Side-chain swaps in a minibinder against a resolvase-like protein

The target is a resolvase-like protein from Promicromonospora.

Target sequence: MNAPRPVAIGHVYGADDLLVKRQRAEVTRYVVAEGLALADVLHDHGDRLTTSQVADAARQLGAAVVVLLSRSRLAAASTRLASELEQHGIRCVLLGAVPRPTVRPGRPRRSCSRSAVAGLASA

Starting binder sequence: SLRKIIKEARKLEKKPNPDTLYYIFDKLQKFLMANGGSISEKEWKIIKDLFEILLEKIEELEEEEEQ

Predicted starting complex, target first:
């Protein structure tokens, strides 16, 4: 019998398609790393989703985790959102902008990206 | 299906560019949203490994685009 994975939703913000895709990838990366089931990713096109609207969506979807990004308009309200969600047993996670400072541009740290995907195919 | 997504990722890994890599991310995300409550431990490992590989490649390509 398999235990169900806890459910997460994400929140991404913006109208720029590439930036939204990057945010979706970061939300999904976190969800996969934590072993969560991703139920939905809320996309705020600048329509100003409120903390209450995010909390309502999380409760309706049975989410245990809400994932926000630092570019979200809700990042400044994350303390209030976290408090509201905690009353329902829902964790609020803010993915900080991982600073990508001016990287050492001559030295790739993890550049051994051969056909590693080929190793994921059938046995 | 996850097998289809892996096959497509293998084809695109040979000539990666940001658009094709994000296309694969979109398919994986949709798979996760459709199957999130029923994903087996084996499938999670495959997805996790694939995400790490794809994100590393995107970071490499985006570094090339920055000033």
């Amino acid at each position: 019998m398999n235990a169900p994975r806890p459910v997460a939703i994400g929140h991404v913000y913006g109208a720029d398609d590439l930036l939204v895709k990057r945010q979706r990838a970061e939300v999904t990366r976190y969800v996969v790393a934590e072993g969560l089931a991703l139920a939905d990713v809320l996309h705020d096109h600048g329509d100003r989703l409120t903390t209450s609207q995010v909390a309502d969506a999380a409760r309706q979807l049975g989410a245990a985790v809400v994932v926000l990004l630092s570019r979200s308009r809700l990042a400044a309200a994350s303390t209030r959102l976290a408090s509201e969600l905690e009353q329902h047993g829902i964790r609020c996670v803010l993915l900080g902008a991982v600073p990508r400072p001016t990287v050492r541009p001559g030295r790739p740290r993890r550049s051994c990206s051969r056909s590693a995907v080929a190793g994921l195919a059938s046995a | 299906s996850l097998r289809k997504i892996i096959k497509e990722a293998r084809k695109l890994e040979k000539k990666p560019n940001p658009d094709t890599l994000y296309y694969i991310f979109d398919k994986l995300q949709k798979f996760l949203m459709a199957n999130g409550g029923s994903i087996s431990e084996k499938e999670w490992k495959i997805i996790k490994d694939l995400f790490e590989i794809l994100l590393e490649k995107i970071e490499e390509l985006e570094e090339e685009e920055e000033q």

All structures and outcomes here come from a structure prediction model rather than from measurement, and real binding may differ.

Trial 1 applies L50I+I53L to the starting binder, the first baseline. Predicted binding is reduced. In the baseline, binder Leu50 rests on target Leu120, and binder Ile53 on target Ala116 and Val117. The variant cannot be placed with confidence. Both swaps keep hydrophobicity but move a branch point, so shape may matter here, though neither swap can be blamed individually.

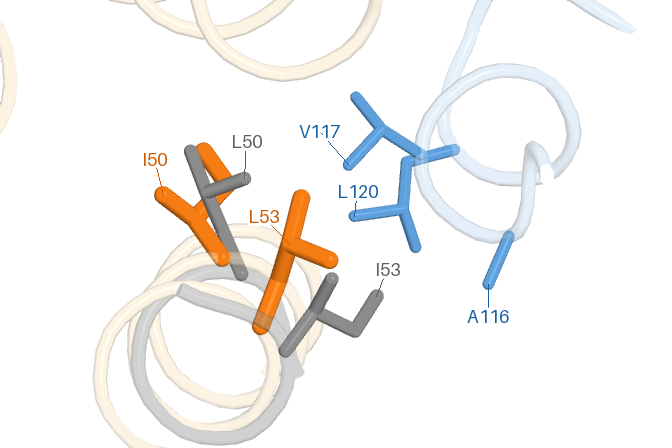
L50I+I53L laid onto the earlier pose near target Ala116, Val117 and Leu120, with old side chains gray, new ones orange and target residues blue. Only one of the repeated predictions is pictured each time, with dashes for its possible hydrogen bonds; the discussion ignores those that don't recur across predictions.

Trial 2 is L55F, and predicted binding is essentially unchanged. The binder shifts, but its Phe55 lies against target Arg29 just as the leucine does. The larger ring finds no additional steady partner, and the baseline stays.

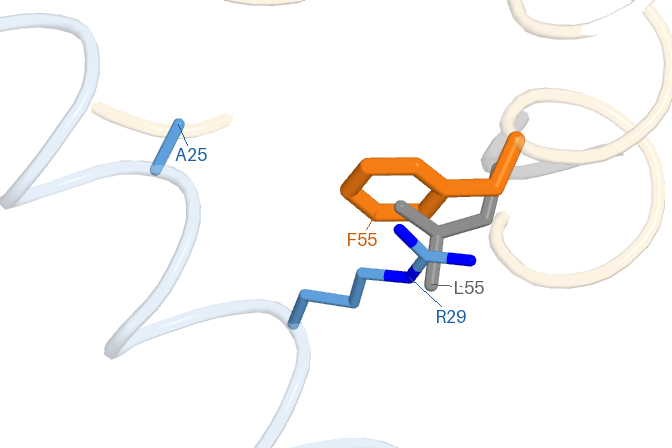
L55F near target Ala25 and Arg29, with the old binder laid onto the new pose.

Trial 3, E13R, leaves the binder about as likely to bind, by the model. Binder Glu13 touches target Val117, whereas the arginine keeps no steady contact and the pose moves. That contact seems dispensable, but nothing is gained and the swap is not kept.

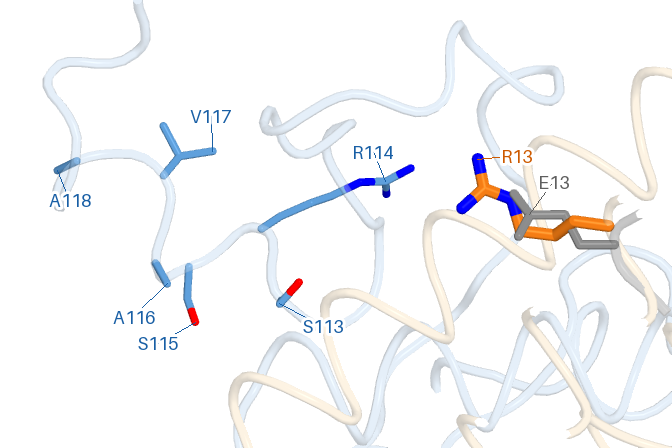
E13R beside the target stretch from Ser113 to Ala118.

Trial 4 tries I39D+E65L, which reduces predicted binding. Binder Ile39, in a loop, only grazes target Arg5, and binder Glu65 has no lasting partner. Yet the variant has no reliable pose. Such sparse contacts do not explain the loss.

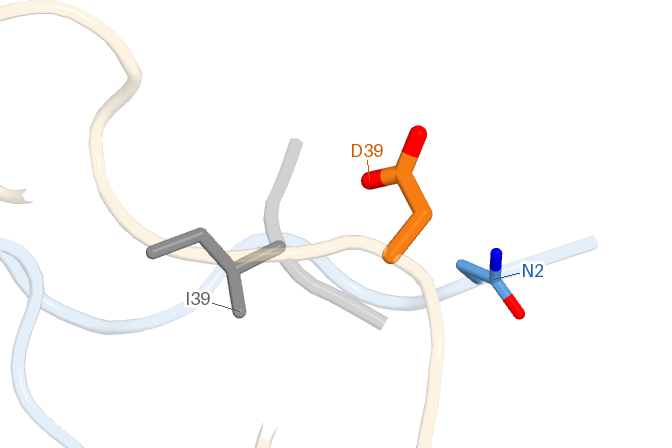
I39D laid onto the earlier pose near target Asn2.

With I39L+E56N in trial 5, predicted binding holds level. Binder Leu39 gives up the faint touch on target Arg5, position 56 has no steady target contact before or after, and the pose shifts. Neither original side chain appears essential, and the baseline stands.

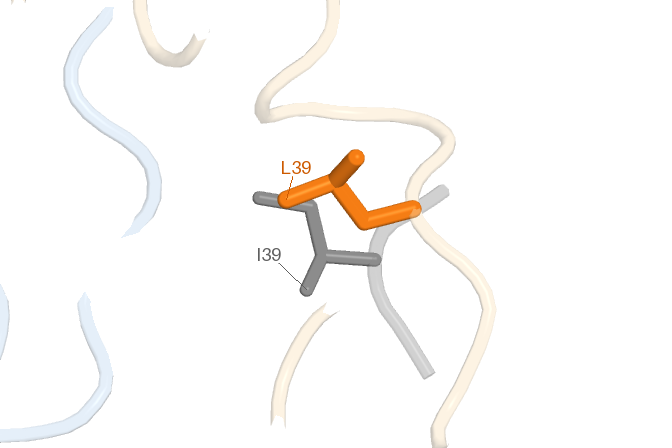
I39L, with no target residue near enough to be drawn.

Trial 6 introduces Y22R+I39Q, and the model finds this variant less likely to bind. Binder Tyr22 normally lies across target Leu18, Lys21 and Arg22, while binder Ile39 hardly reaches the target. No dependable pose remains. An arginine facing two positive residues could be repelled, but the loop swap may also contribute.

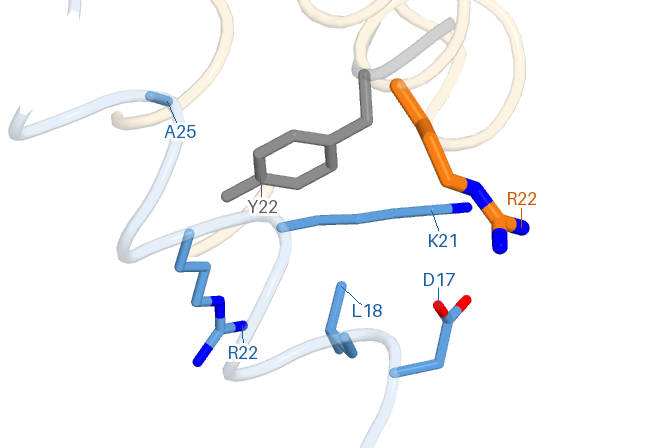
Y22R laid onto the earlier pose near target Asp17, Leu18, Lys21, Arg22 and Ala25.

In trial 7, E41L+E59K lowers predicted binding. Binder Glu41 and Glu59 form salt bridges with target Arg5 and Arg29, respectively. One swap removes a negative charge and the other reverses one, and the model no longer settles on a pose. Lost charge pairing is a plausible cause, although the two effects cannot be separated.

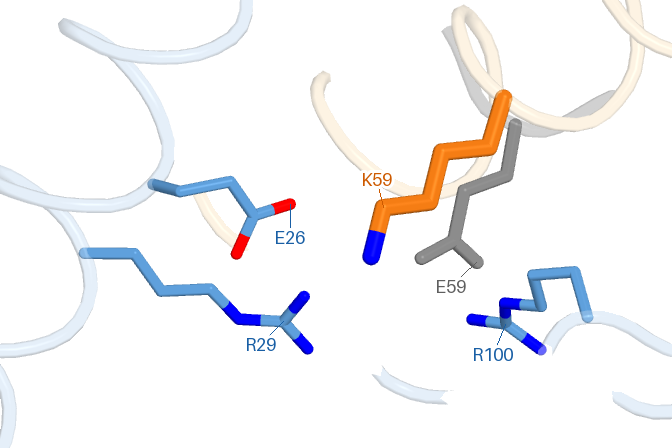
E59K laid onto the earlier pose near target Glu26, Arg29 and Arg100.

Trial 8 makes the single swap Y22D. Predicted binding is reduced, and the binder's placement becomes uncertain. Aspartate might seem a match for target Lys21 and Arg22, but it is short and cannot replace the ring's packing against them and Leu18. Binder position 22 probably needs nonpolar surface more than charge.

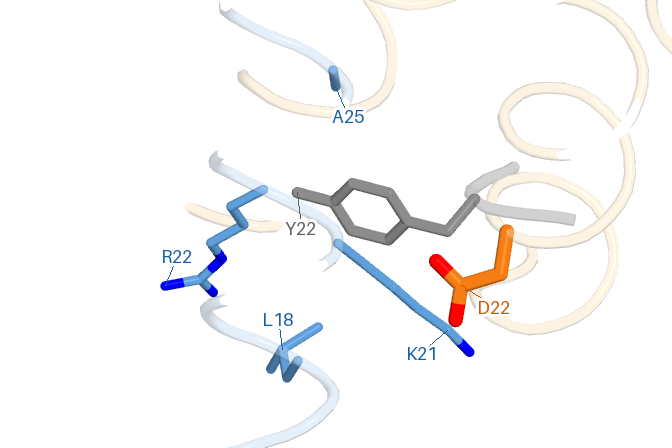
Y22D laid onto the earlier pose near target Leu18, Lys21, Arg22 and Ala25.

Trial 9 is G37Q, and the binder becomes far more likely to bind, by the model. Binder Gly37, a loop residue with no side chain, merely brushes target Ala37. Glutamine reaches target Arg5, packing against it and hydrogen bonding to its backbone. This likely anchors a loop that had little hold on the target. G37Q enters the baseline.

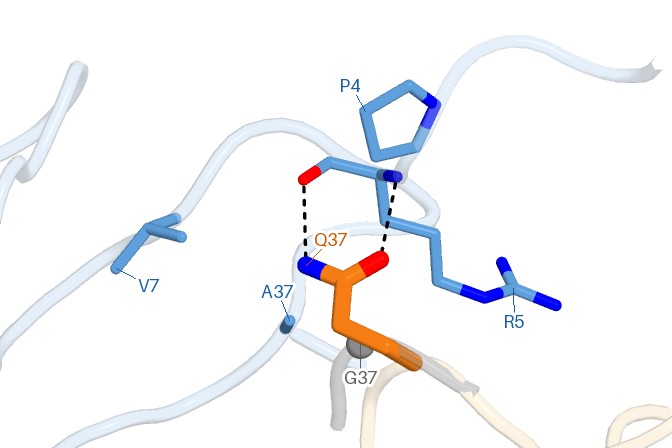
G37Q near target Pro4, Arg5, Val7 and Ala37.

Q29M, in trial 10, makes little difference to predicted binding. Binder Gln29 hydrogen bonds to target Arg24 and Thr28 and touches Leu38. Methionine cannot make those bonds and instead packs against Arg24 and Thr28. As the pose shifts, binder Tyr22, Glu41 and Phe51 gain contacts with target Arg22, Arg5 and Arg29, respectively, perhaps offsetting the loss. The baseline keeps Gln29.

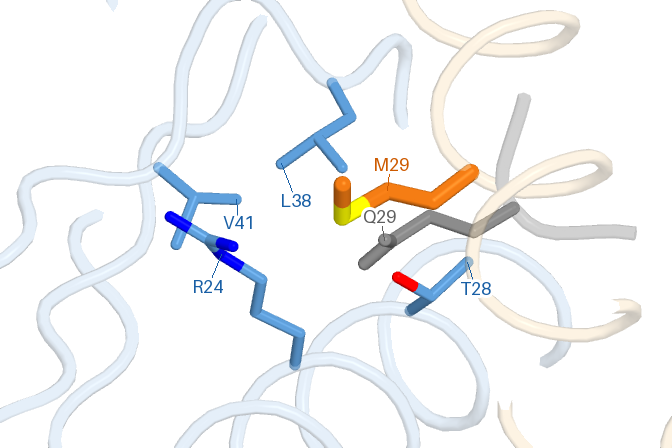
Q29M near target Arg24, Thr28, Leu38 and Val41.

Trial 11 tests Y22L, and predicted binding is reduced. Binder Leu22 still meets target Leu18, Lys21 and Arg22. Elsewhere, binder Phe51 trades target Val32 for Arg29, and binder Glu41 gains a salt bridge to target Arg5. Leucine may cover the patch less fully than the ring, but the contacts give no clear reason. The swap is set aside.

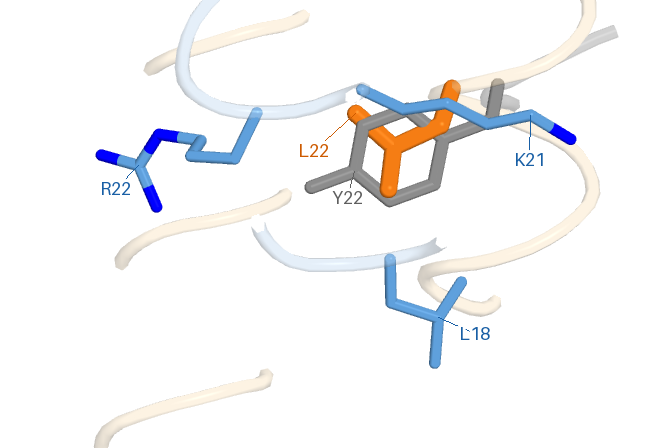
Y22L near target Leu18, Lys21 and Arg22.

Trial 12 combines Y22L+L55F, and predicted binding is improved. Binder Leu22 keeps the tyrosine's partners, while in a shifted pose binder Phe55 spreads beyond target Arg29 to Arg22, Ala25 and Glu26. Binder Ile58 also reaches target Arg22, and the new Glu41 and Phe51 contacts of trial 11 recur.

Only L55F separates this variant from trial 11, so phenylalanine helps in this setting despite being neutral in trial 2. The smaller residue at binder position 22 may let the ring settle along the target helix, although Gln37 has also arrived since that trial. Both swaps join the baseline.

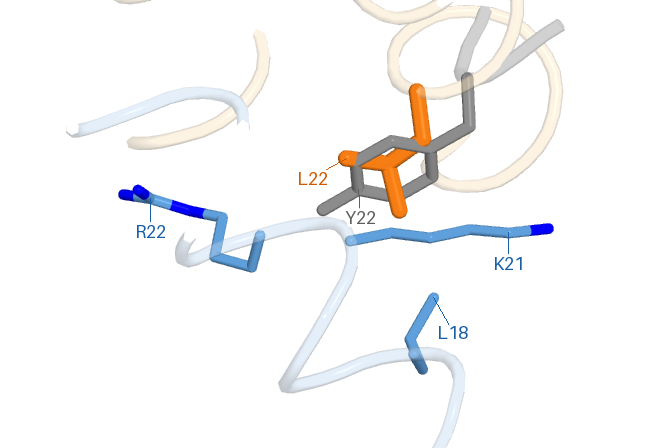
Y22L, from the Y22L+L55F variant, near target Leu18, Lys21 and Arg22.

After E52M in trial 13, the binder is less likely to bind, by the model. Binder Glu52 forms a salt bridge with target Arg29, while the uncharged methionine finds no stable partner. Binder Gln37 gains a contact with target Ala37, but binder Leu22 leaves target Lys21, and binder Leu32 and Phe51 leave target Val32. The salt bridge may help hold the wider interface in place, and Glu52 stays.

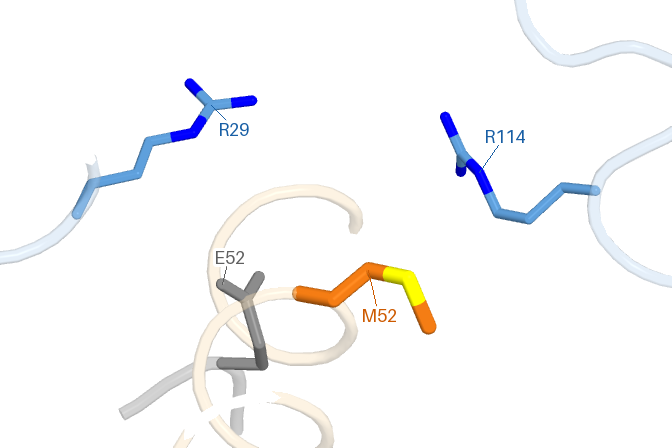
E52M near target Arg29 and Arg114.

Trial 14, W44M, improves predicted binding. Binder Trp44 touches target Arg5, Val32, Gly35 and Leu36 and hydrogen bonds to the Val32 backbone. Methionine keeps only the packing on Arg5 and Val32. Meanwhile, the backbone of binder Ile39 gains a hydrogen bond to target Arg5, and binder Ile53 meets target Ala116, though binder Phe51 and Ile58 lose touch with target Val32 and Arg22, respectively. A slimmer, flexible side chain may let the neighboring loop sit better, outweighing the lost contacts. W44M is carried forward.

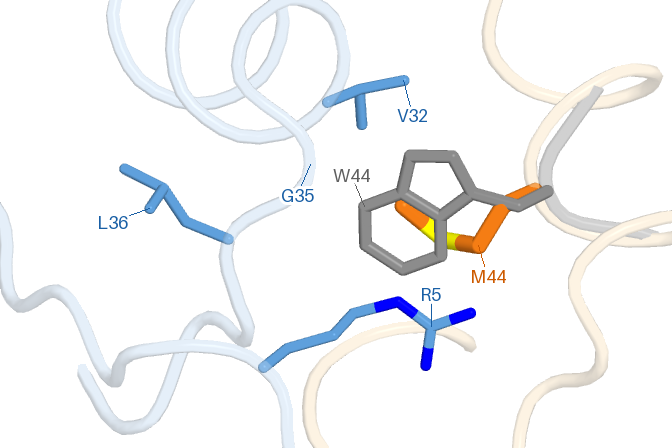
W44M near target Arg5, Val32, Gly35 and Leu36, with the old binder laid onto the new pose.

Predicted binding stays about the same with E41D in trial 15. The shorter acid preserves the salt bridge to target Arg5, suggesting that its length is not critical. Binder Met33 picks up target Ala39 as binder Ile53 loses target Leu120. The baseline retains Glu41.

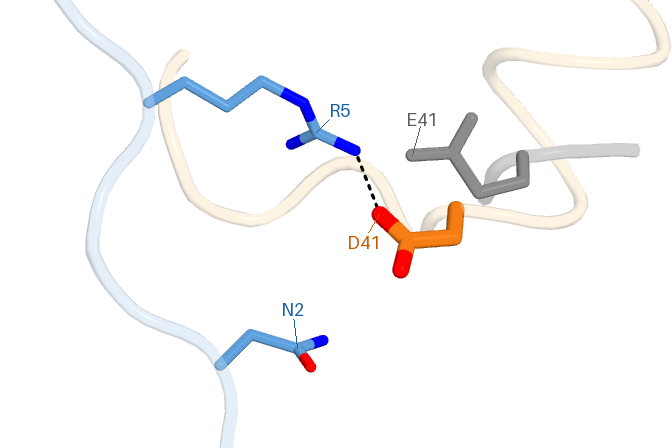
E41D near target Asn2 and Arg5.

Trial 16 pairs D26E+M33I, with no appreciable change in predicted binding. Binder Asp26 has no steady partner, and glutamate only skims target Lys21. Binder Ile33 keeps the methionine's contacts with target Leu38 and Asp40 and adds Ala39. However, binder Gln29, Leu50 and Ile53 lose packing on target Arg24, Leu120 and Ala116, respectively. Gains and losses seem to cancel, and neither swap is kept.

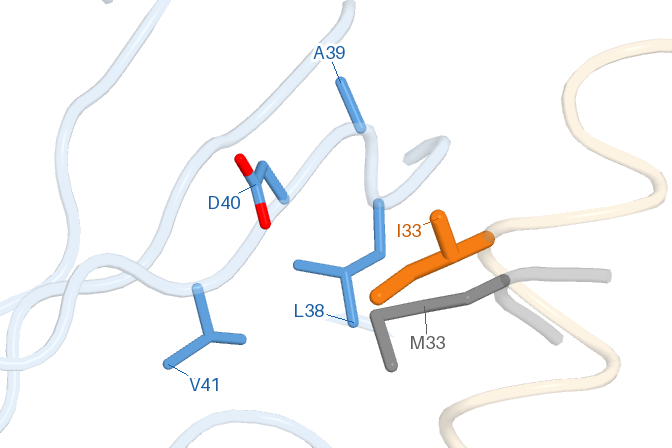
M33I near target Leu38, Ala39, Asp40 and Val41.

The best design is the one from trial 14, carrying Y22L+G37Q+W44M+L55F. By the model, it is far more likely to bind than the starting binder, and its interface is confidently predicted.

Final binder sequence: SLRKIIKEARKLEKKPNPDTLLYIFDKLQKFLMANGQSISEKEMKIIKDLFEILFEKIEELEEEEEQ

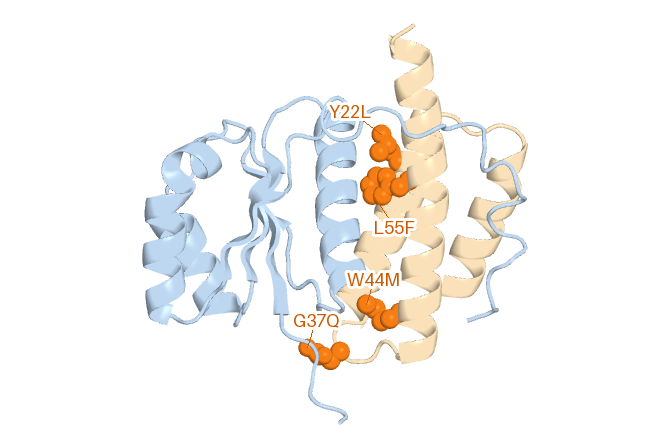
The final complex, with the target pale blue, the binder pale orange and the side chains that differ from the start as orange spheres.

The predictions favor a binder that grips target Arg5 and covers the helix running from target Leu18 to Ala33. Around Arg5, they favor glutamine at binder position 37 for backbone hydrogen bonding, methionine over tryptophan at 44, and an acid of either length at 41. Along the helix, they favor leucine at binder position 22 together with phenylalanine at 55, plus glutamate at 52 facing target Arg29. Binder Glu59 and Glu62 also pair with target Arg29 and Arg22, while binder Phe25, Ile47 and Phe51 supply nonpolar packing. Binder position 29 accepts glutamine or methionine.

The predictions argue against aspartate at binder position 22, leucine there without Phe55, and replacing Glu52 with methionine. With less certainty, because the swaps came in pairs, they also discourage arginine at 22, removing the acids at 41 and 59, and reshaping binder Leu50 and Ile53 where they meet the target near Ala116 and Leu120.